Scientist: The target is acetyl-CoA acetyltransferase from Paenibacillus.

Target sequence: MAGMEKPAPVIYEAEAQHTAMVMEVRDRIMNMCGGHMHKYVCVQTIDGHVFEGKLMHIDHCILYLQCTMRDPRAFMNPYNAVLPLVLYELLVITLL

Starting minibinder: SSEEREARAFESLMLFLIMVVAAVLARSSRREARRTYRRMIRIYRRQARKASPAMRRAYRRIIRVVERFLRRVN

The structures and binding effects discussed here may be plausible, but all are computed rather than measured.

How would V24G/S28R/R39M in the binder change its interaction with the target?

Colleague: It is predicted to weaken it, leaving no reliable pose. In the starting design, Val24 rests on the target's Cys61, Val86 and Tyr88, Ser28 hydrogen-bonds to its His60, and Arg39 forms a salt bridge with its Asp59. Glycine removes a side chain and methionine a charge, while arginine adds bulk, so any could contribute.

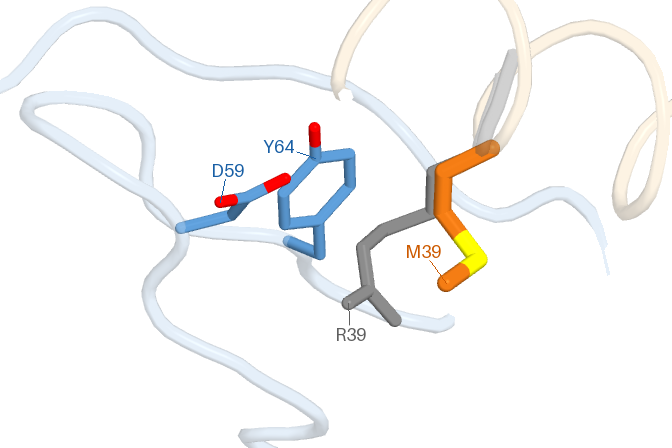
R39M near target Asp59 and Tyr64, laid onto the earlier pose, with the old side chain gray, the new one orange and target residues blue. These views use one predicted model apiece and draw its polar contacts as dashes; the description keeps to bonds found in a majority of the models.

Scientist: Is A9Y/I43Y/Y44L an improvement over the baseline, our best design so far?

Colleague: No, it is a predicted step backward, with no trustworthy placement. The binder's Ala9 only grazes the target, but its Ile43 sits against target Tyr64 and Val82, where a ring may be too large. Leucine at 44 also cannot make tyrosine's hydrogen bond to that valine's backbone.

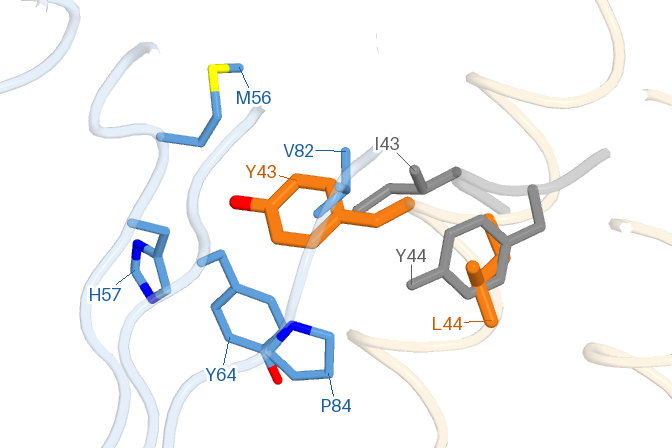
I43Y/Y44L with target Met56, His57, Tyr64, Val82 and Pro84.

Scientist: Should F16L/V21T bind worse than the baseline?

Colleague: Yes, worse in the predictions, and its position is uncertain. The binder's Phe16 hardly reaches target Asp47, whereas its Val21 nestles against target Ile62 and Pro84. Threonine would put a hydroxyl in that greasy spot, a plausible cost, though the two mutations cannot be separated.

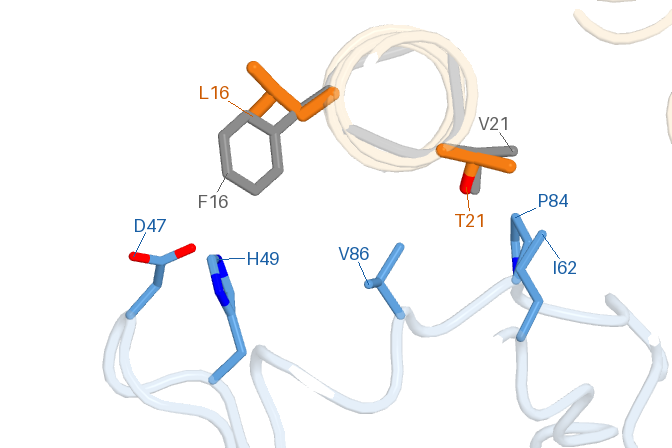
F16L/V21T laid onto the earlier pose, with target Asp47, His49, Ile62, Pro84 and Val86.

Scientist: How does M14V/L17I/Q47N stack up against the baseline?

Colleague: It is predicted to fall behind, without a dependable pose. In the baseline, Met14 meets target Pro84, Leu17 lies along the strand from Leu83 to Leu85, and Gln47 touches target Val82. Valine and isoleucine branch close to the backbone and suit helices less well, and asparagine shortens the reach, so these contacts may suffer.

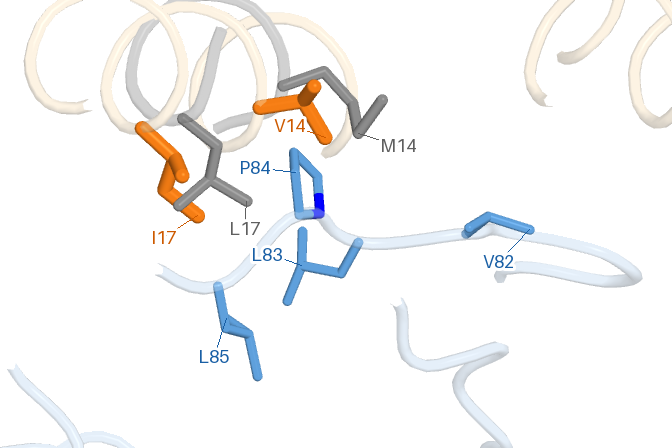
M14V/L17I beside target Val82, Leu83, Pro84 and Leu85.

Scientist: What would A9I/I43V do to the interaction?

Colleague: It would likely weaken it, and no convincing complex emerges. Valine could cover less of the target's Tyr64 and Val82 than the binder's Ile43 does. Isoleucine also adds bulk where Ala9 just brushes target Met76. The starting design remains the baseline.

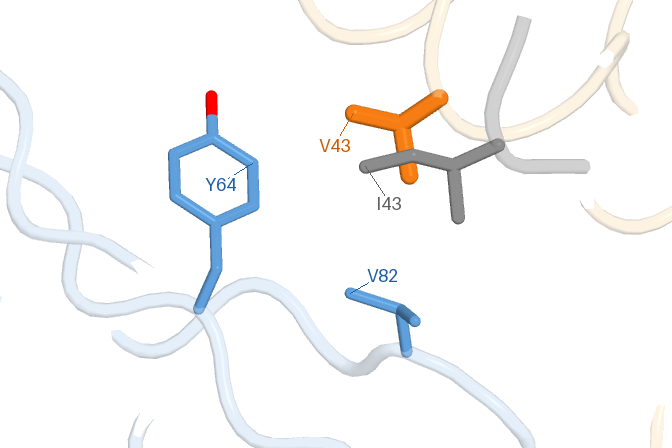
I43V beside target Tyr64 and Val82.

Scientist: Is F10M an improvement?

Colleague: Yes, a predicted improvement, and it becomes the baseline. Methionine touches target Ala81 as phenylalanine did, but the pose shifts. The binder's Tyr59, on its third helix, gains hydrogen bonds to the backbone of target Asn80 and Val82, while its Met14, Val20 and Ile43 lose some packing. The flexible side chain perhaps lets the binder settle differently.

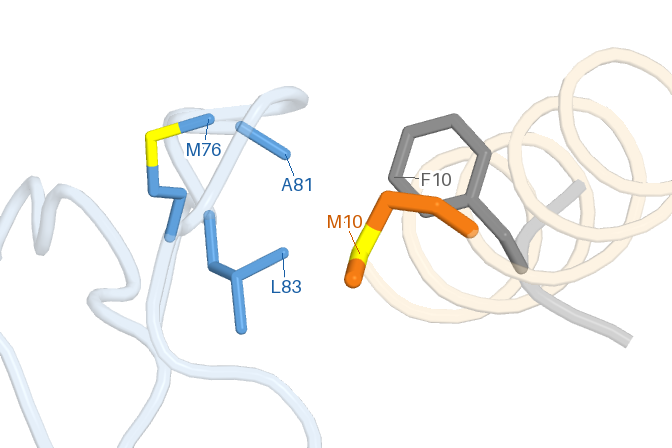
F10M with target Met76, Ala81 and Leu83.

Scientist: Should we expect L17P/R35E/R39L to bind worse than this baseline?

Colleague: Yes, far worse by prediction, with no credible pose. Proline probably disrupts the binder's first helix just where Leu17 meets the target's Leu83 to Leu85. Leucine at 39 also cannot keep arginine's hydrogen bond to target His57. Binder Arg35 has only a glancing contact to lose.

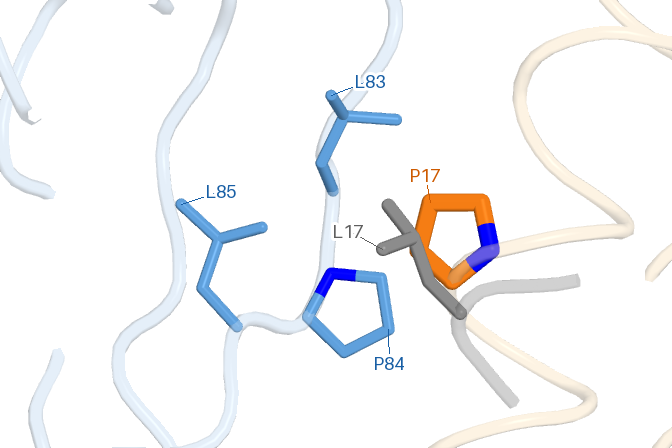
L17P beside target Leu83, Pro84 and Leu85.

Scientist: How does A7M/R35H/Y59L compare?

Colleague: The modelling puts it behind the baseline. The binder's Met7 gains packing on target Tyr79, and its Ile43 and Gln47 pick up contacts, but His35 and Leu59 make no lasting ones. Losing Tyr59's hydrogen bonds to the backbone of target Asn80 and Val82 is a plausible cost.

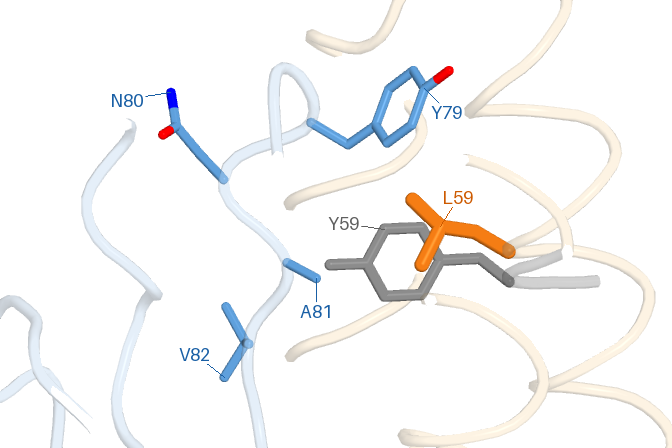
Y59L with target Tyr79, Asn80, Ala81 and Val82.

Scientist: How would S2M/V21F/R35S change the interaction?

Colleague: It is predicted to weaken it greatly, and the binder finds no reliable placement. Its Ser2 and Arg35 make little or no contact in the baseline, so suspicion falls on position 21. A phenyl ring may not fit where valine tucks against target Ile62 and Pro84.

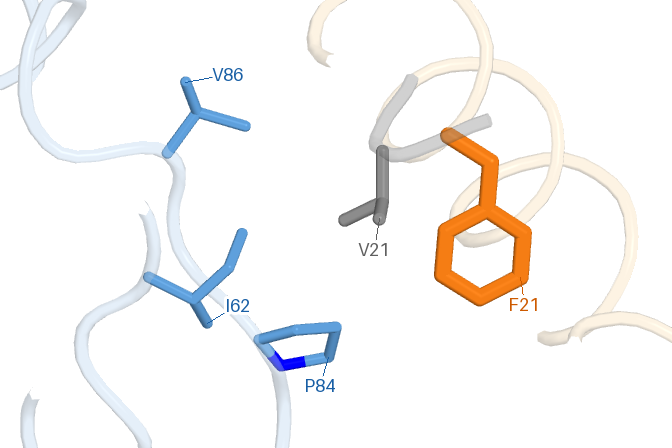
V21F with target Ile62, Pro84 and Val86.

Scientist: Does S2G/V20K improve on the baseline?

Colleague: Yes, it is expected to bind better, and both mutations carry forward. The binder's Val20 only skims target Val86 and Glu89, whereas lysine reaches out to form salt bridges with Asp47 and Glu89. Binder position 2 has no steady contact either way, so charge pairing is the likelier explanation.

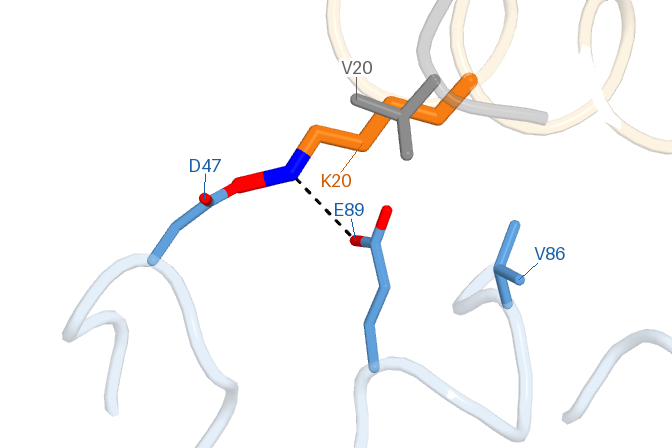
V20K with target Asp47, Val86 and Glu89.

Scientist: Should L17W/K20R/Y44L bind worse than the new baseline?

Colleague: Yes, the prediction is worse. The binder's Trp17 keeps leucine's contacts and adds target Thr45, His49 and Phe51. Its Arg20 retains both salt bridges but stops packing against Glu89, and its Leu44 loses tyrosine's packing and hydrogen bond with target Val82. Those losses may outweigh the gains, or tryptophan may fit awkwardly despite touching more.

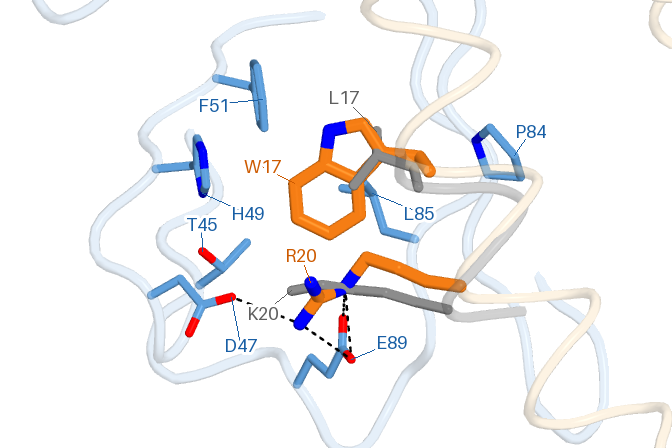
L17W/K20R with target Thr45, Asp47, His49, Phe51, Pro84, Leu85 and Glu89.

Scientist: Where does E6Q/F16Y/V24A stand against the baseline?

Colleague: Ahead in the predictions, so it takes over. The binder's Gln6 gains contact with target Tyr79, and its Tyr16, with an added hydroxyl, hydrogen-bonds to target Asp47 and rests on His49. Ala24 keeps valine's contacts with target Val86 and Tyr88. Its smaller size may let the helix approach more closely, since binder Val21 now reaches Val86 and Leu25 reaches Cys61. No one mutation can take the credit.

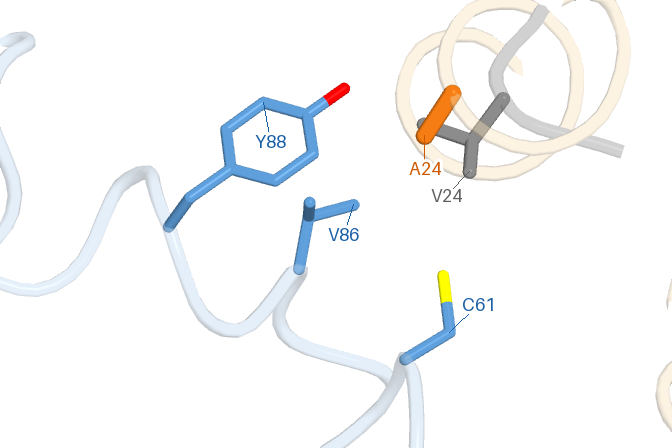
V24A with target Cys61, Val86 and Tyr88.

Scientist: What would M14L/T36S/M40L do to binding?

Colleague: It is predicted to strengthen it, making this the baseline. The binder's Ser36 trades threonine's packing on target Ile62 for a hydrogen bond to Asp59. Leu40 adds target Pro84 to methionine's contact with Tyr64, while Leu14 stays marginal. Binder Leu25 now meets target Ile62, and Ser28 and Glu32 engage His60. These gains seem to outweigh the loss of binder Val21's contact with Val86 and Tyr59's bond to Val82.

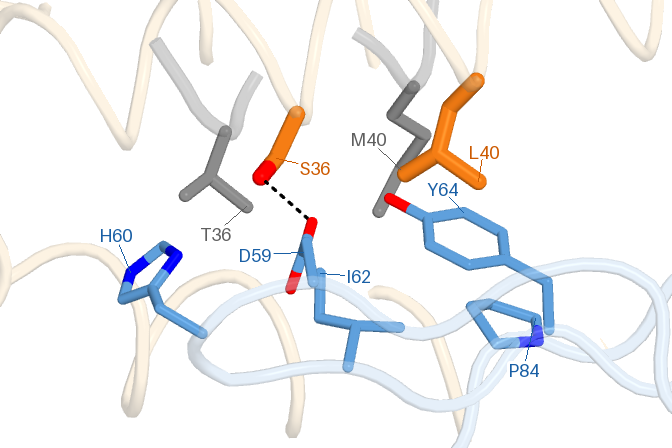
T36S/M40L with target Asp59, His60, Ile62, Tyr64 and Pro84.

Scientist: Is M55H/R72A an improvement?

Colleague: No, it is predicted to be on par, and the baseline stays. The binder's His55 reaches target Tyr79, where methionine had no stable contact, and its Leu14 gains target Leu83, but neither brings an evident benefit. Binder position 72 has no steady partner with either residue.

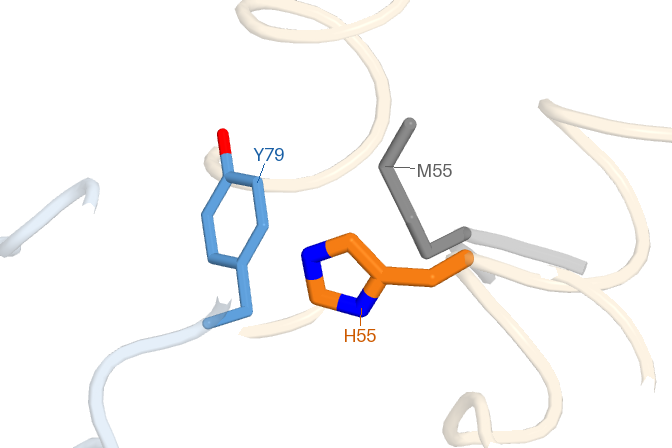
M55H beside target Tyr79.

Scientist: Should M10V/I43M/Y44R bind worse than the baseline?

Colleague: Yes, it is expected to be worse. The binder's Val10 touches target Pro78 instead of Ala81. Its Met43 still meets target Tyr64 and Val82, and its Arg44 still hydrogen-bonds to the Val82 backbone. With so much preserved, the contacts leave the decline largely unexplained.

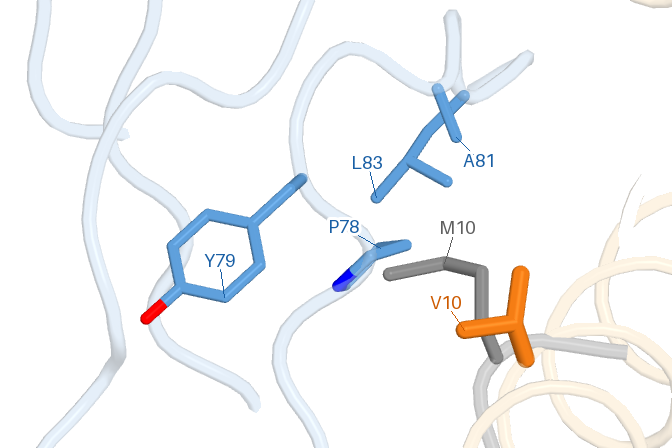
M10V with target Pro78, Tyr79, Ala81 and Leu83.

Scientist: How does A9E/M19R/I62V in the binder stack up?

Colleague: Roughly level in the predictions, so the baseline is unchanged. None of these binder positions holds a steady target contact before or after, which probably explains why even new charges make little difference.

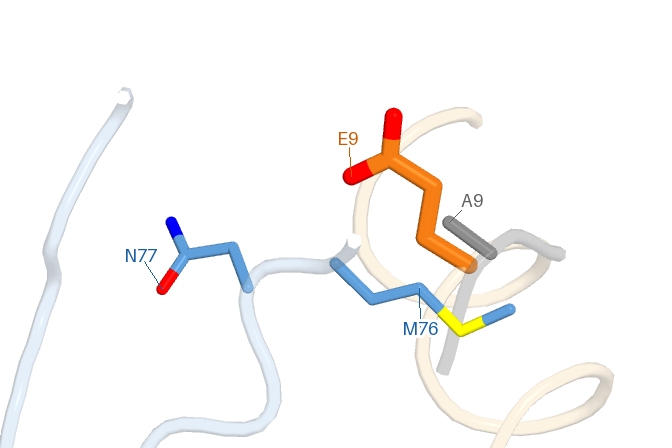
A9E near target Met76 and Asn77.

Scientist: How would E3V/M10V/Y16N change the interaction?

Colleague: It likely wouldn't change predicted binding, and it is not carried forward. Binder position 3 makes no lasting contact, Val10 again switches from target Ala81 to Pro78, and Asn16 gives up tyrosine's contacts with target Asp47 and His49. Those contacts therefore look dispensable. Since M10V is tolerated here, the earlier decline more likely involves I43M or Y44R.

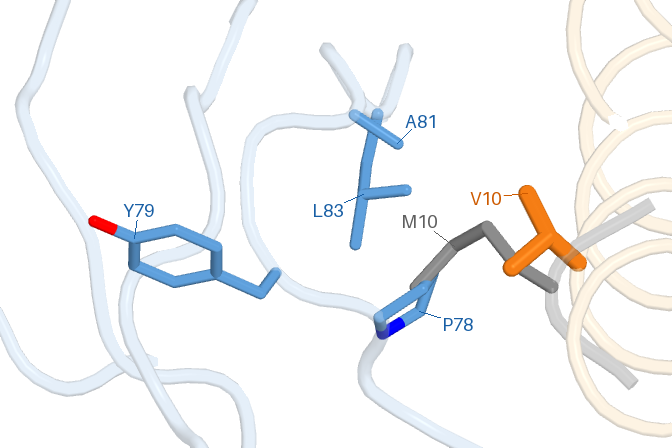
M10V with target Pro78, Tyr79, Ala81 and Leu83.

Scientist: Is L13I/I18L/S36D an improvement over the baseline?

Colleague: No, it is modelled as about equal. The binder's Ile13 keeps target Phe51 but loses Leu83, its Leu25 loses target Ile62, and position 18 still only grazes target Pro84. Asp36 replaces serine's bond to target Asp59 with a like charge nearby, though a new hydrogen bond to target Tyr64 may compensate.

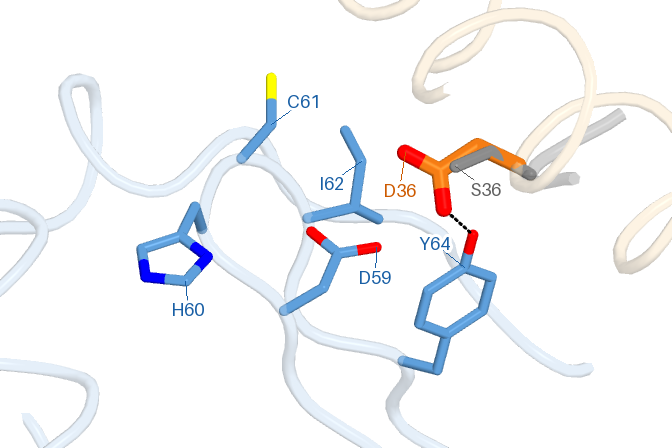
S36D with target Asp59, His60, Cys61, Ile62 and Tyr64.

Scientist: Which design is best overall?

Colleague: The one carrying S2G/E6Q/F10M/M14L/F16Y/V20K/V24A/T36S/M40L. It is predicted to bind far better than the start, with a confidently modelled interface.

Final sequence: SGEERQARAMESLLLYLIMKVAAALARSSRREARRSYRRLIRIYRRQARKASPAMRRAYRRIIRVVERFLRRVN

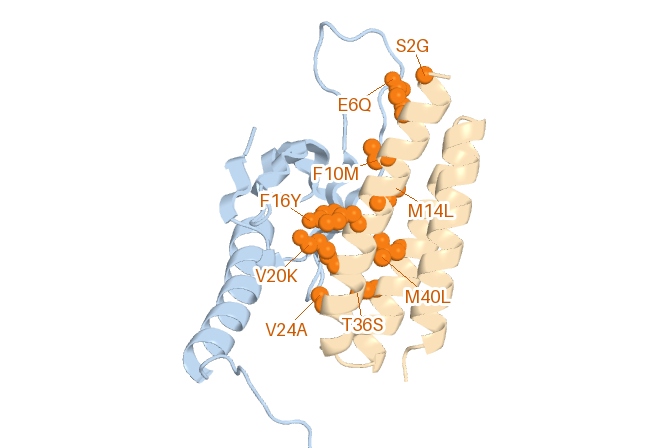
The final complex, with the target pale blue, the binder pale orange and side chains that differ from the start as orange spheres.

Scientist: What does this target want from a binder?

Colleague: The predictions favor a nonpolar core of moderately sized side chains. Binder Leu13, Leu17, Val21, Leu25, Leu40 and Ile43 cover the target's Phe51, Ile62, Tyr64 and the strand from Val82 to Leu85. A small alanine at 24 suits the target's Val86 and Tyr88, and methionine at 10 is preferred to phenylalanine beside its Ala81.

Around that core, they favor lysine at 20 to pair with target Asp47 and Glu89. Hydrogen-bonding side chains complete the rim: binder Ser28, Ser36 and Arg39 meet target His60, Asp59 and His57 respectively, while Tyr44 and Gln47 bond to the backbone around Val82. Binder positions 16 and 36 appear tolerant.

The changes to avoid are proline or tryptophan at 17, a bulky or polar residue at 21, glycine at 24, replacing Ile43, and removing the hydrogen-bonding groups at 39, 44 or 59. Each appears only alongside other mutations, so these cautions are inferences from the predicted losses.